# Tuning a minibinder against TsaE

The surface this binder covers is an exposed strand of TsaE, the loops beside it and a neighboring, partly hydrophobic helical patch. The target is the tRNA threonylcarbamoyladenosine biosynthesis protein TsaE from Verrucomicrobiota, and the binder is a 71-residue miniprotein. Nothing was tested at the bench: all structures and effects on binding are computed predictions.

Target sequence: MDTFISNSVEDTIAAGRALGSSARAGDVVALLGDLGAGKTHFVKGVVAGVRSDVVVTSPTFTLVHEYEGGTLPVYHFDFFRLISPDAVLRLGLDEYLDGAGISLIEWADRFPEVLPRRTRWIRFGICSGTQREIREELGQ

Starting binder: GRKRISVALRPADERLESWFLITRADLEKFIFLIPGDVARALAKIDGPRRILRYLGRNHPEFRDFVRDALQ

In silico complex, binder last:
Amino acid sequence: MDTFISNSVEDTIAAGRALGSSARAGDVVALLGDLGAGKTHFVKGVVAGVRSDVVVTSPTFTLVHEYEGGTLPVYHFDFFRLISPDAVLRLGLDEYLDGAGISLIEWADRFPEVLPRRTRWIRFGICSGTQREIREELGQ
Amino acid sequence: GRKRISVALRPADERLESWFLITRADLEKFIFLIPGDVARALAKIDGPRRILRYLGRNHPEFRDFVRDALQ
């Protein structure tokens, strides 16, 4: 398991940029961790990594954002406010996961059963002040 | 320039009378889960800009999105 220590928002964005620069269609990445742990900043990095300049905002309320303009689309989900696995499926999750872009899913552990086995699980932990831990875990 | 905007409604969960409100502006697409009474109100409004204005006026959670989309 790879572990990265981030000391700033910029470090977290840089980690996301590295993932985005190697992103391939159909990639699925689950982002786990408490509010303020850096999940949305990591997504900002991924969008920059695919060379898109679209502004990234949290989809906690909106459920799904689609960011275009880069080498491939970025699909940004937040499962926090979804009411059931059925709502996730009715959102059309499988069409995104099997589509042309990379899918990044905040609060994915709310409905792990809807995610494919290829999903990469990344946990964001708050250490102290601005320090965060970003750890890739084995599948859940 | 003036952004291209579209708005659509799709049912999400009939038992809860919940709907997906799907909006698109240029390079961004947003999907929101909304109550059925909100969806019924939106269905009576003609045009995506008027729908967005109604949302911004009556539902503060859309305020920043609506401001950016109507600019």
């Amino acid at each position: 398991m790879d572990t990265f220590i981030s000391n700033s928002v910029e470090d977290t964005i840089a980690a996301g940029r590295a993932l985005g620069s190697s992103a391939r269609a159909g990639d699925v990445v689950a982002l786990l961790g408490d509010l303020g742990a850096g999940k949305t900043h990591f997504v900002k990095g991924v969008v920059a990594g695919v060379r898109s300049d679209v502004v990234v905002t949290s989809p906690t309320f909106t459920l799904v954002h689609e960011y275009e303009g880069g080498t491939l689309p970025v699909y940004h989900f937040d499962f926090f406010r979804l009411i059931s696995p059925d709502a996730v499926l009715r959102l059309g999750l499988d069409e995104y996961l099997d589509g042309a872009g990379i899918s990044l899913i905040e609060w994915a552990d709310r409905f792990p059963e809807v995610l494919p086995r290829r999903t990469r699980w990344i946990r964001f932990g708050i250490c102290s002040g601005t320090q965060r831990e970003i750890r890739e875990e084995l599948g859940q | 320039g003036r952004k291209r905007i579209s708005v659509a409604l799709r049912p999400a969960d009939e038992r809860l009378e919940s709907w997906f409100l799907i909006t698109r502006a240029d390079l961004e697409k947003f999907i929101f889960l909304i109550p059925g009474d909100v969806a019924r109100a939106l269905a009576k409004i003609d045009g995506p800009r008027r729908i967005l204005r109604y949302l911004g006026r009556n539902h503060p959670e859309f305020r920043d999105f609506v401001r950016d989309a109507l600019q």

In the starting model, the binder's third strand paired with the target through backbone hydrogen bonds, joining binder Lys29, Ile31 and Phe32 to target Glu66, Val64 and Thr62, respectively. Binder Phe20, on the second strand, rested against target Leu63, Arg90 and Leu91. A script chose the substitutions, and each trial was compared with the baseline, the best design up to that point.

Trial 1. When Leu27 to Phe and Phe32 to Asn were introduced into the binder, predicted binding weakened sharply. Loop residue Leu27 had leaned on target Val54, while Phe32 had both packed against and hydrogen-bonded to target Thr62. The variant could not be placed reliably. Losing an aromatic ring from the pairing strand may have hurt, but this trial could not separate the two substitutions.

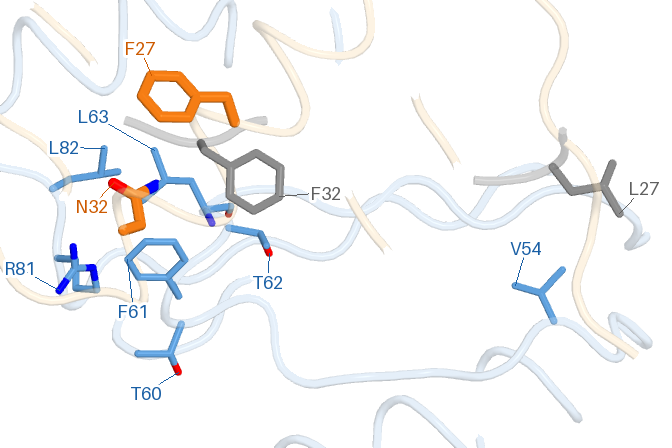
Leu27 to Phe and Phe32 to Asn, overlaid on the earlier pose near target Val54 and Thr62, with old side chains gray, new ones orange and target residues blue. The close-ups each come from a single predicted structure, whose polar contacts are dashed; the text counts only contacts that most of the models share.

Trial 2. Phe62 to Trp left the binder's predicted hold looser than the baseline's. Phe62, in the binder's third helix, had made no consistent contact with the target, and the tryptophan variant's position was uncertain, so the contacts offered no explanation.

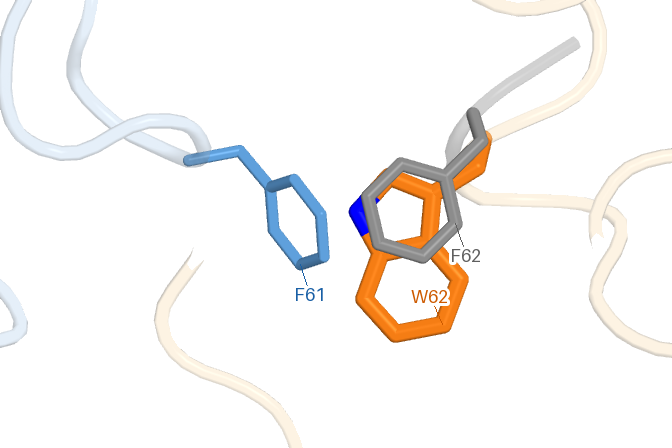
Phe62 to Trp, overlaid on the earlier pose near target Phe61.

Trial 3. Glu28 to Asn improved predicted binding. This third-strand residue kept its contact with target Val54 and added a hydrogen bond to target His65. A short, neutral amide may suit that histidine while avoiding repulsion from target Glu66. Elsewhere, binder Phe20 and Leu33 picked up target Ala87 and binder Phe30 reached target Pro59, while binder Leu16 and Leu27 let go of target Ile83 and Val54. The variant became the baseline.

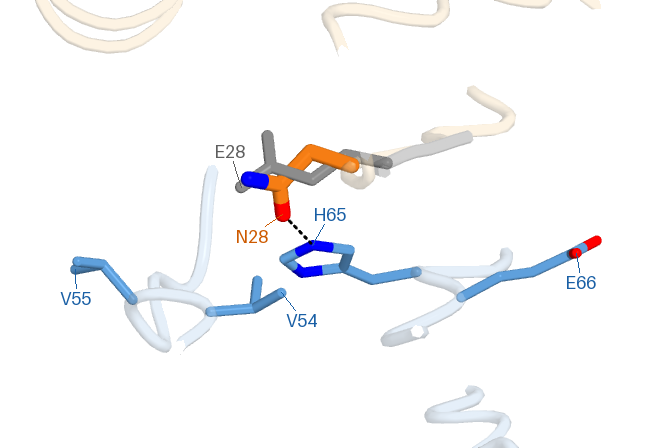
Glu28 to Asn, with target Val54, His65 and Glu66.

Trial 4. Leu33 to Arg probably left the binder holding the target far less tightly, according to the prediction. On the third strand, Leu33 had made a backbone hydrogen bond with target Phe61 and nestled against target Ala87. No dependable arrangement emerged with arginine, whose long, charged side chain may be a poor match for this nonpolar spot.

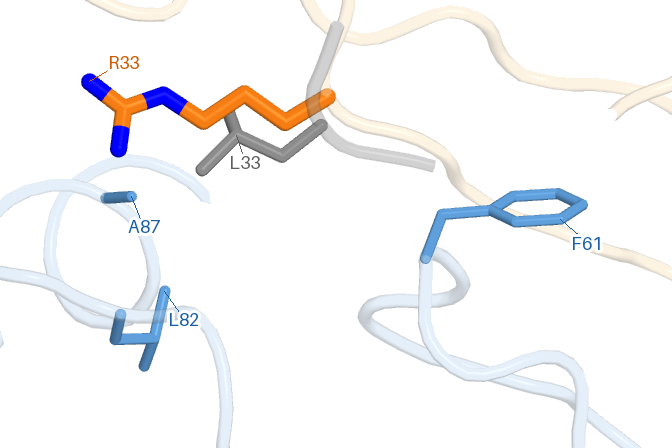
Leu33 to Arg, with target Phe61, Leu82 and Ala87.

Trial 5. Between the baseline and the variant carrying Glu61 to Leu and Phe65 to Asp, the better predicted binder was the baseline, by a wide margin. Both positions lie in the binder's third helix. Leucine kept the contact with target Phe61 but lost Thr60. Aspartate gave up the ring's packing against target Pro59 and only grazed Ser58, Phe61 and Thr62. Aromatic rings stack well on proline, so that loss was a plausible cause, though neither substitution was tested alone.

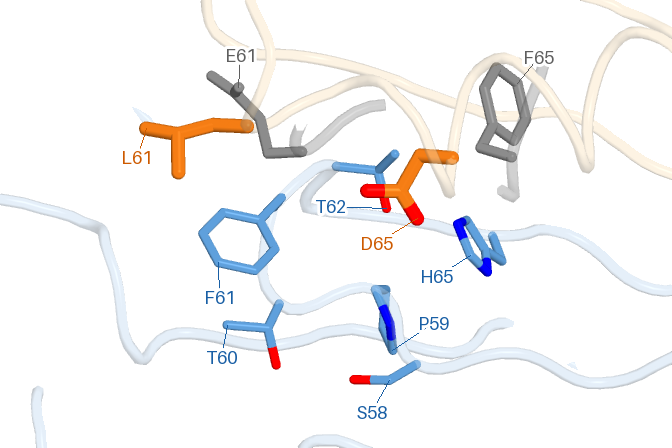
Glu61 to Leu and Phe65 to Asp, with target Pro59, Thr60 and Phe61.

Trial 6. The takeaway for Phe20 to Pro was that predicted binding deteriorated badly. The phenylalanine had covered target Leu63, Ala87 and Leu91, and without it the model could not settle on a complex. Proline removes the ring and a backbone hydrogen-bond donor, so it may have disturbed both the hydrophobic contact and the binder's own strand.

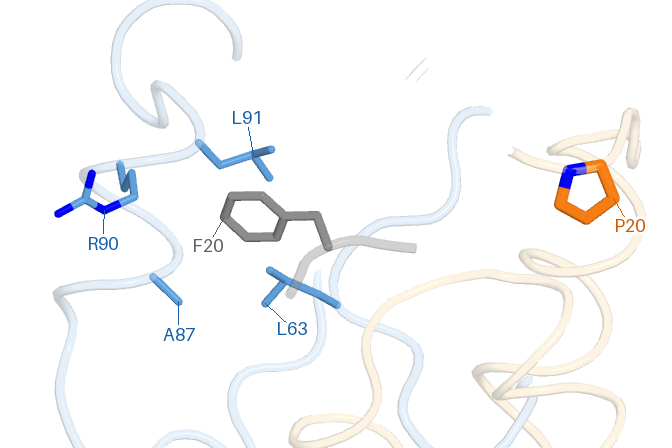
Phe20 to Pro, overlaid on the earlier pose near target Leu63, Ala87 and Leu91.

Trial 7. With Leu33 to Trp in the binder, predicted binding weakened. Tryptophan preserved the backbone bond to target Phe61 and the contact with Ala87, and even reached target Leu82. The contacts did not account for the decline, although the bulky indole may have fitted less comfortably than leucine.

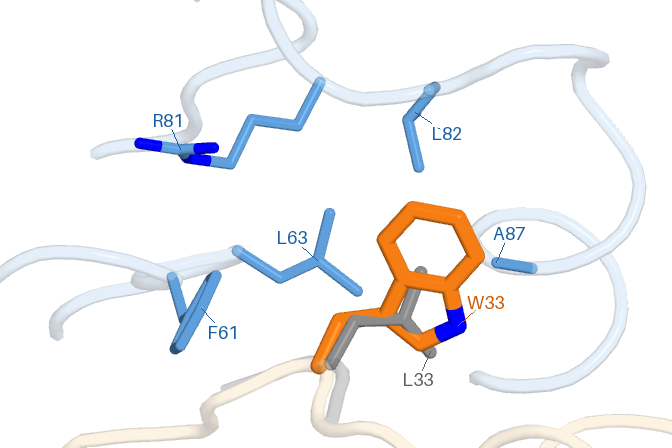
Leu33 to Trp, with target Phe61, Leu82 and Ala87.

Trial 8. Asp13 to Tyr left the predicted hold much looser. This binder loop residue had only brushed target Arg90, and the variant had no trustworthy placement. An acid can attract arginine without close packing, so the lost charge may have mattered, as might a change in loop shape.

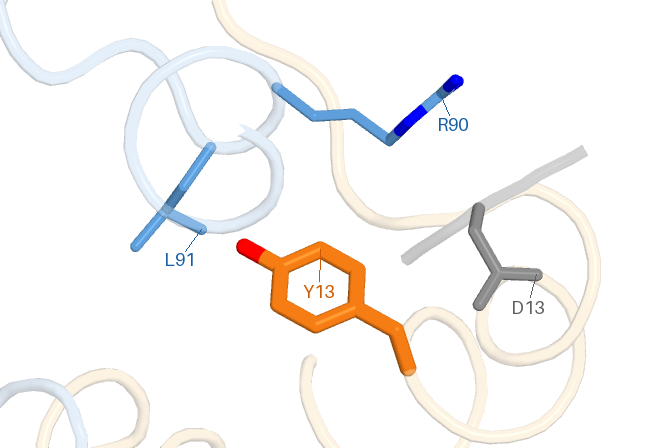
Asp13 to Tyr, overlaid on the earlier pose near target Arg90 and Leu91.

Trial 9. Phe20 to Trp impaired predicted binding. The larger ring still met target Ala87 and Leu91, but traded Leu63 for Arg90. This suggested that phenylalanine's shape sat better on the hydrophobic patch, even though tryptophan is also aromatic.

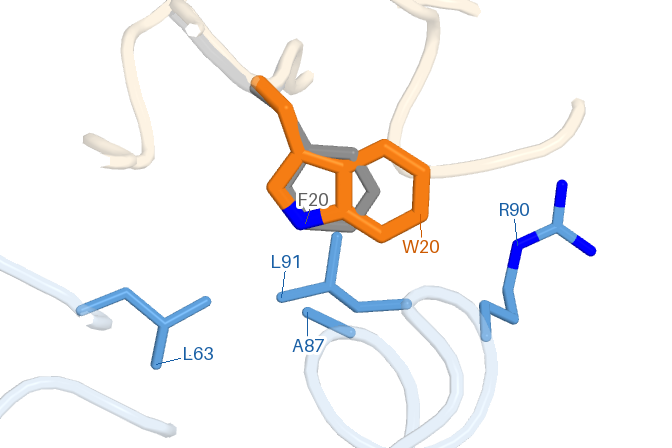
Phe20 to Trp, with target Leu63, Ala87, Arg90 and Leu91.

Trial 10. Leu27 to Phe, this time alone, probably left the binder gripping much less tightly, as modelled. In this baseline the leucine lay against target Glu68, which phenylalanine hardly reached. The rigid ring may have been awkward in this loop. The result implicated this substitution in trial 1 without establishing the effect of Phe32 to Asn.

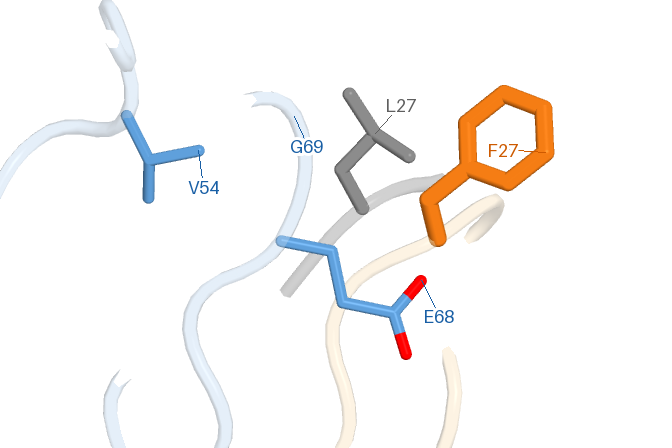
Leu27 to Phe, with target Val54, Glu68 and Gly69.

Trial 11. Between the baseline and the Phe20 to Lys variant, the prediction strongly favored the baseline. The variant's docking was too uncertain to show what replaced the contacts with target Leu63, Ala87 and Leu91. Lysine presumably covered those nonpolar side chains poorly, and its charge would have been close to target Arg90.

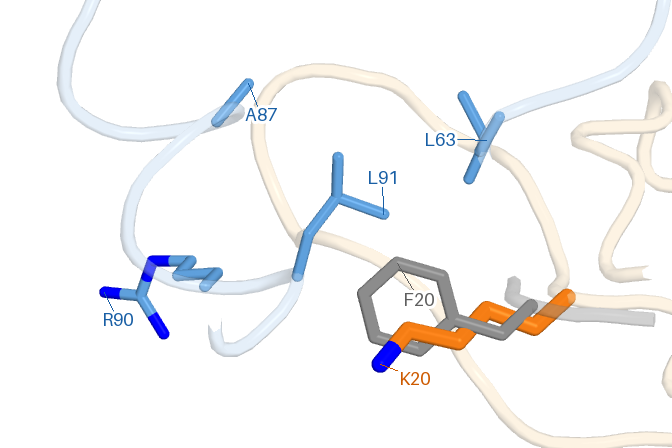
Phe20 to Lys, with target Leu63, Ala87, Arg90 and Leu91.

Trial 12. For Phe62 to Tyr, the takeaway was a steep fall in predicted binding. Phe62 touched target Phe61 in this baseline, and so did tyrosine. The losses lay on the binder's third strand: Asn28 lost its hydrogen bond to target His65, and Phe30 and Phe32 lost target Pro59 and Phe61, respectively. Binder Leu27 regained target Val54. The added hydroxyl may have shifted how the binder sat.

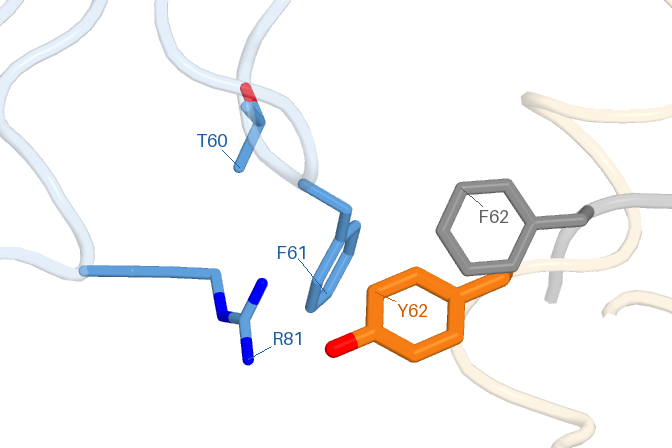
Phe62 to Tyr, with target Thr60, Phe61 and Arg81.

Trial 13. Once Glu14 to Arg was introduced, predicted binding weakened greatly. Like its loop neighbor Asp13, binder Glu14 had made only glancing contact with target Arg90. The variant's pose was unresolved, but reversing the charge beside an arginine could have turned attraction into repulsion.

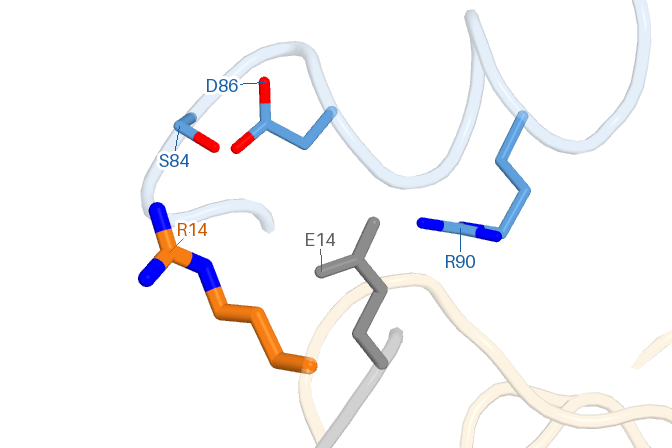
Glu14 to Arg, overlaid on the earlier pose near target Asp86 and Arg90.

Trial 14. Ala69 to Val left the predicted hold tighter. Neither residue kept a regular contact with the target from this position in the third helix, although binder Leu27 recovered its contact with target Val54. Any benefit was probably indirect, perhaps through packing within the binder. Val69 joined Asn28 in the baseline.

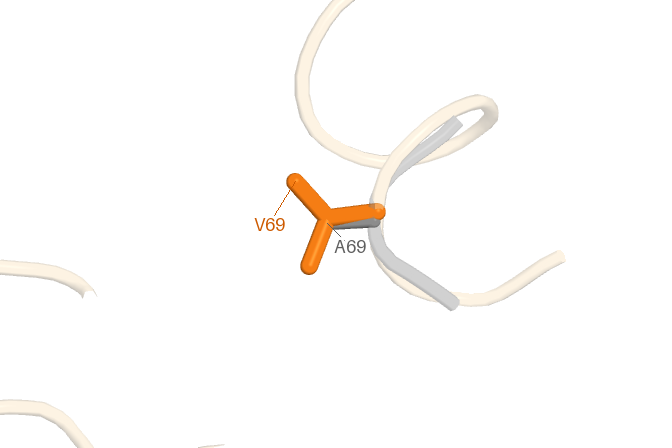
Ala69 to Val, with no target residue close enough to be drawn.

Trial 15. Leu27 to Lys impaired predicted binding. Both residues lay against target Val54 and Glu68 and made a backbone hydrogen bond with the latter, so the contacts left the difference unexplained. Lysine gained no salt bridge to target Glu68, a reminder that nearby opposite charges need not pair.

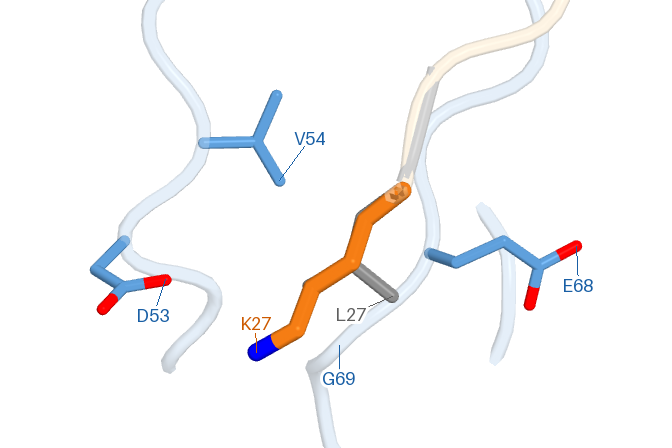
Leu27 to Lys, with target Asp53, Val54 and Glu68.

Trial 16. Glu61 to Ile probably left the binder holding less tightly, by the model's estimate. The contact with target Phe61 survived, while binder Phe20 and Asn28 added packing against target Arg90 and His65, respectively. Those gains did not explain the decline. Isoleucine's branching may suit this helix position less well than glutamate's flexible, polar side chain.

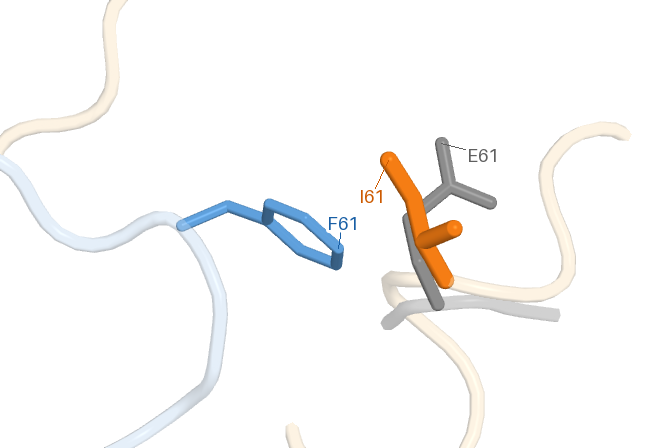
Glu61 to Ile, with target Phe61.

Trial 17. Between the baseline and the Asn28 to Glu variant, the baseline was by far the better predicted binder. This substitution restored the starting residue in place of the amide that had bonded to target His65, and no reliable complex resulted. Together with trial 3, it supported asparagine over glutamate here.

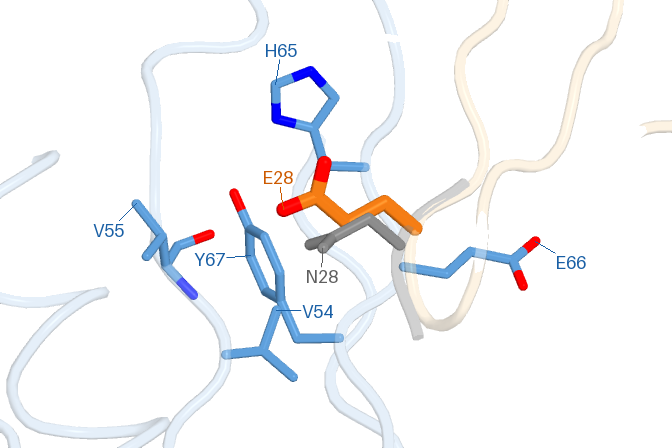
Asn28 to Glu, with target Val54, His65 and Glu66.

Trial 18. The takeaway for Phe62 to Trp together with Asp68 to Glu was that predicted binding improved. In the third helix, Trp62 leaned on target Phe61, where this baseline's Phe62 had lacked a stable contact. Binder Asp68 had scarcely reached target Thr57, whereas the longer glutamate lay against Val56 and Thr57 and hydrogen-bonded to the Thr57 backbone. Binder Leu27 lost target Val54. Tryptophan alone had lowered predicted binding in trial 2, but on a different baseline, so the gain could only be assigned to the pair. Both were kept.

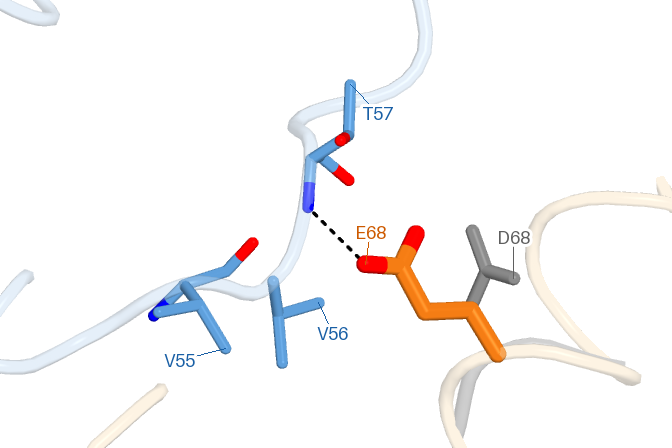
Asp68 to Glu, with target Val55, Val56 and Thr57.

That design was the best overall, carrying Glu28 to Asn, Phe62 to Trp, Asp68 to Glu and Ala69 to Val. Its interface was modelled with confidence, and its predicted binding was far better than the starting binder's.

Final binder: GRKRISVALRPADERLESWFLITRADLNKFIFLIPGDVARALAKIDGPRRILRYLGRNHPEWRDFVREVLQ

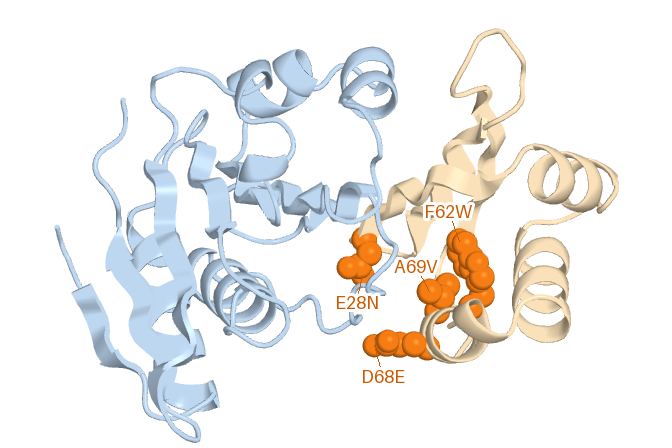
The final complex, with the target pale blue, the binder pale orange and side chains that differ from the start as orange spheres.

For this target, the predictions favor a binder strand paired with the target's Leu63 to Glu66 stretch. Binder Lys29 and Ile31 supplied backbone bonds there, with Lys29 also forming a salt bridge to target Glu66. Beside them, the preferred residues were leucine at binder position 27 and asparagine at 28, facing target His65. The hydrophobic patch of target Leu63, Ala87 and Leu91 favored binder Phe20 and Leu33, with both larger and charged replacements faring worse.

Over target Pro59 and Phe61, the final model placed the aromatic binder residues Phe30, Phe32, Trp62 and Phe65. The predictions favor keeping Trp62 together with binder Glu68, which reached the target's Thr57 backbone, and retaining Val69 and Glu61 in the same helix. They also favor keeping the acidic binder residues Asp13 and Glu14 near target Arg90. They argue against proline at binder position 20, glutamate at 28, tyrosine at 62, and adding bulk simply to make more contacts.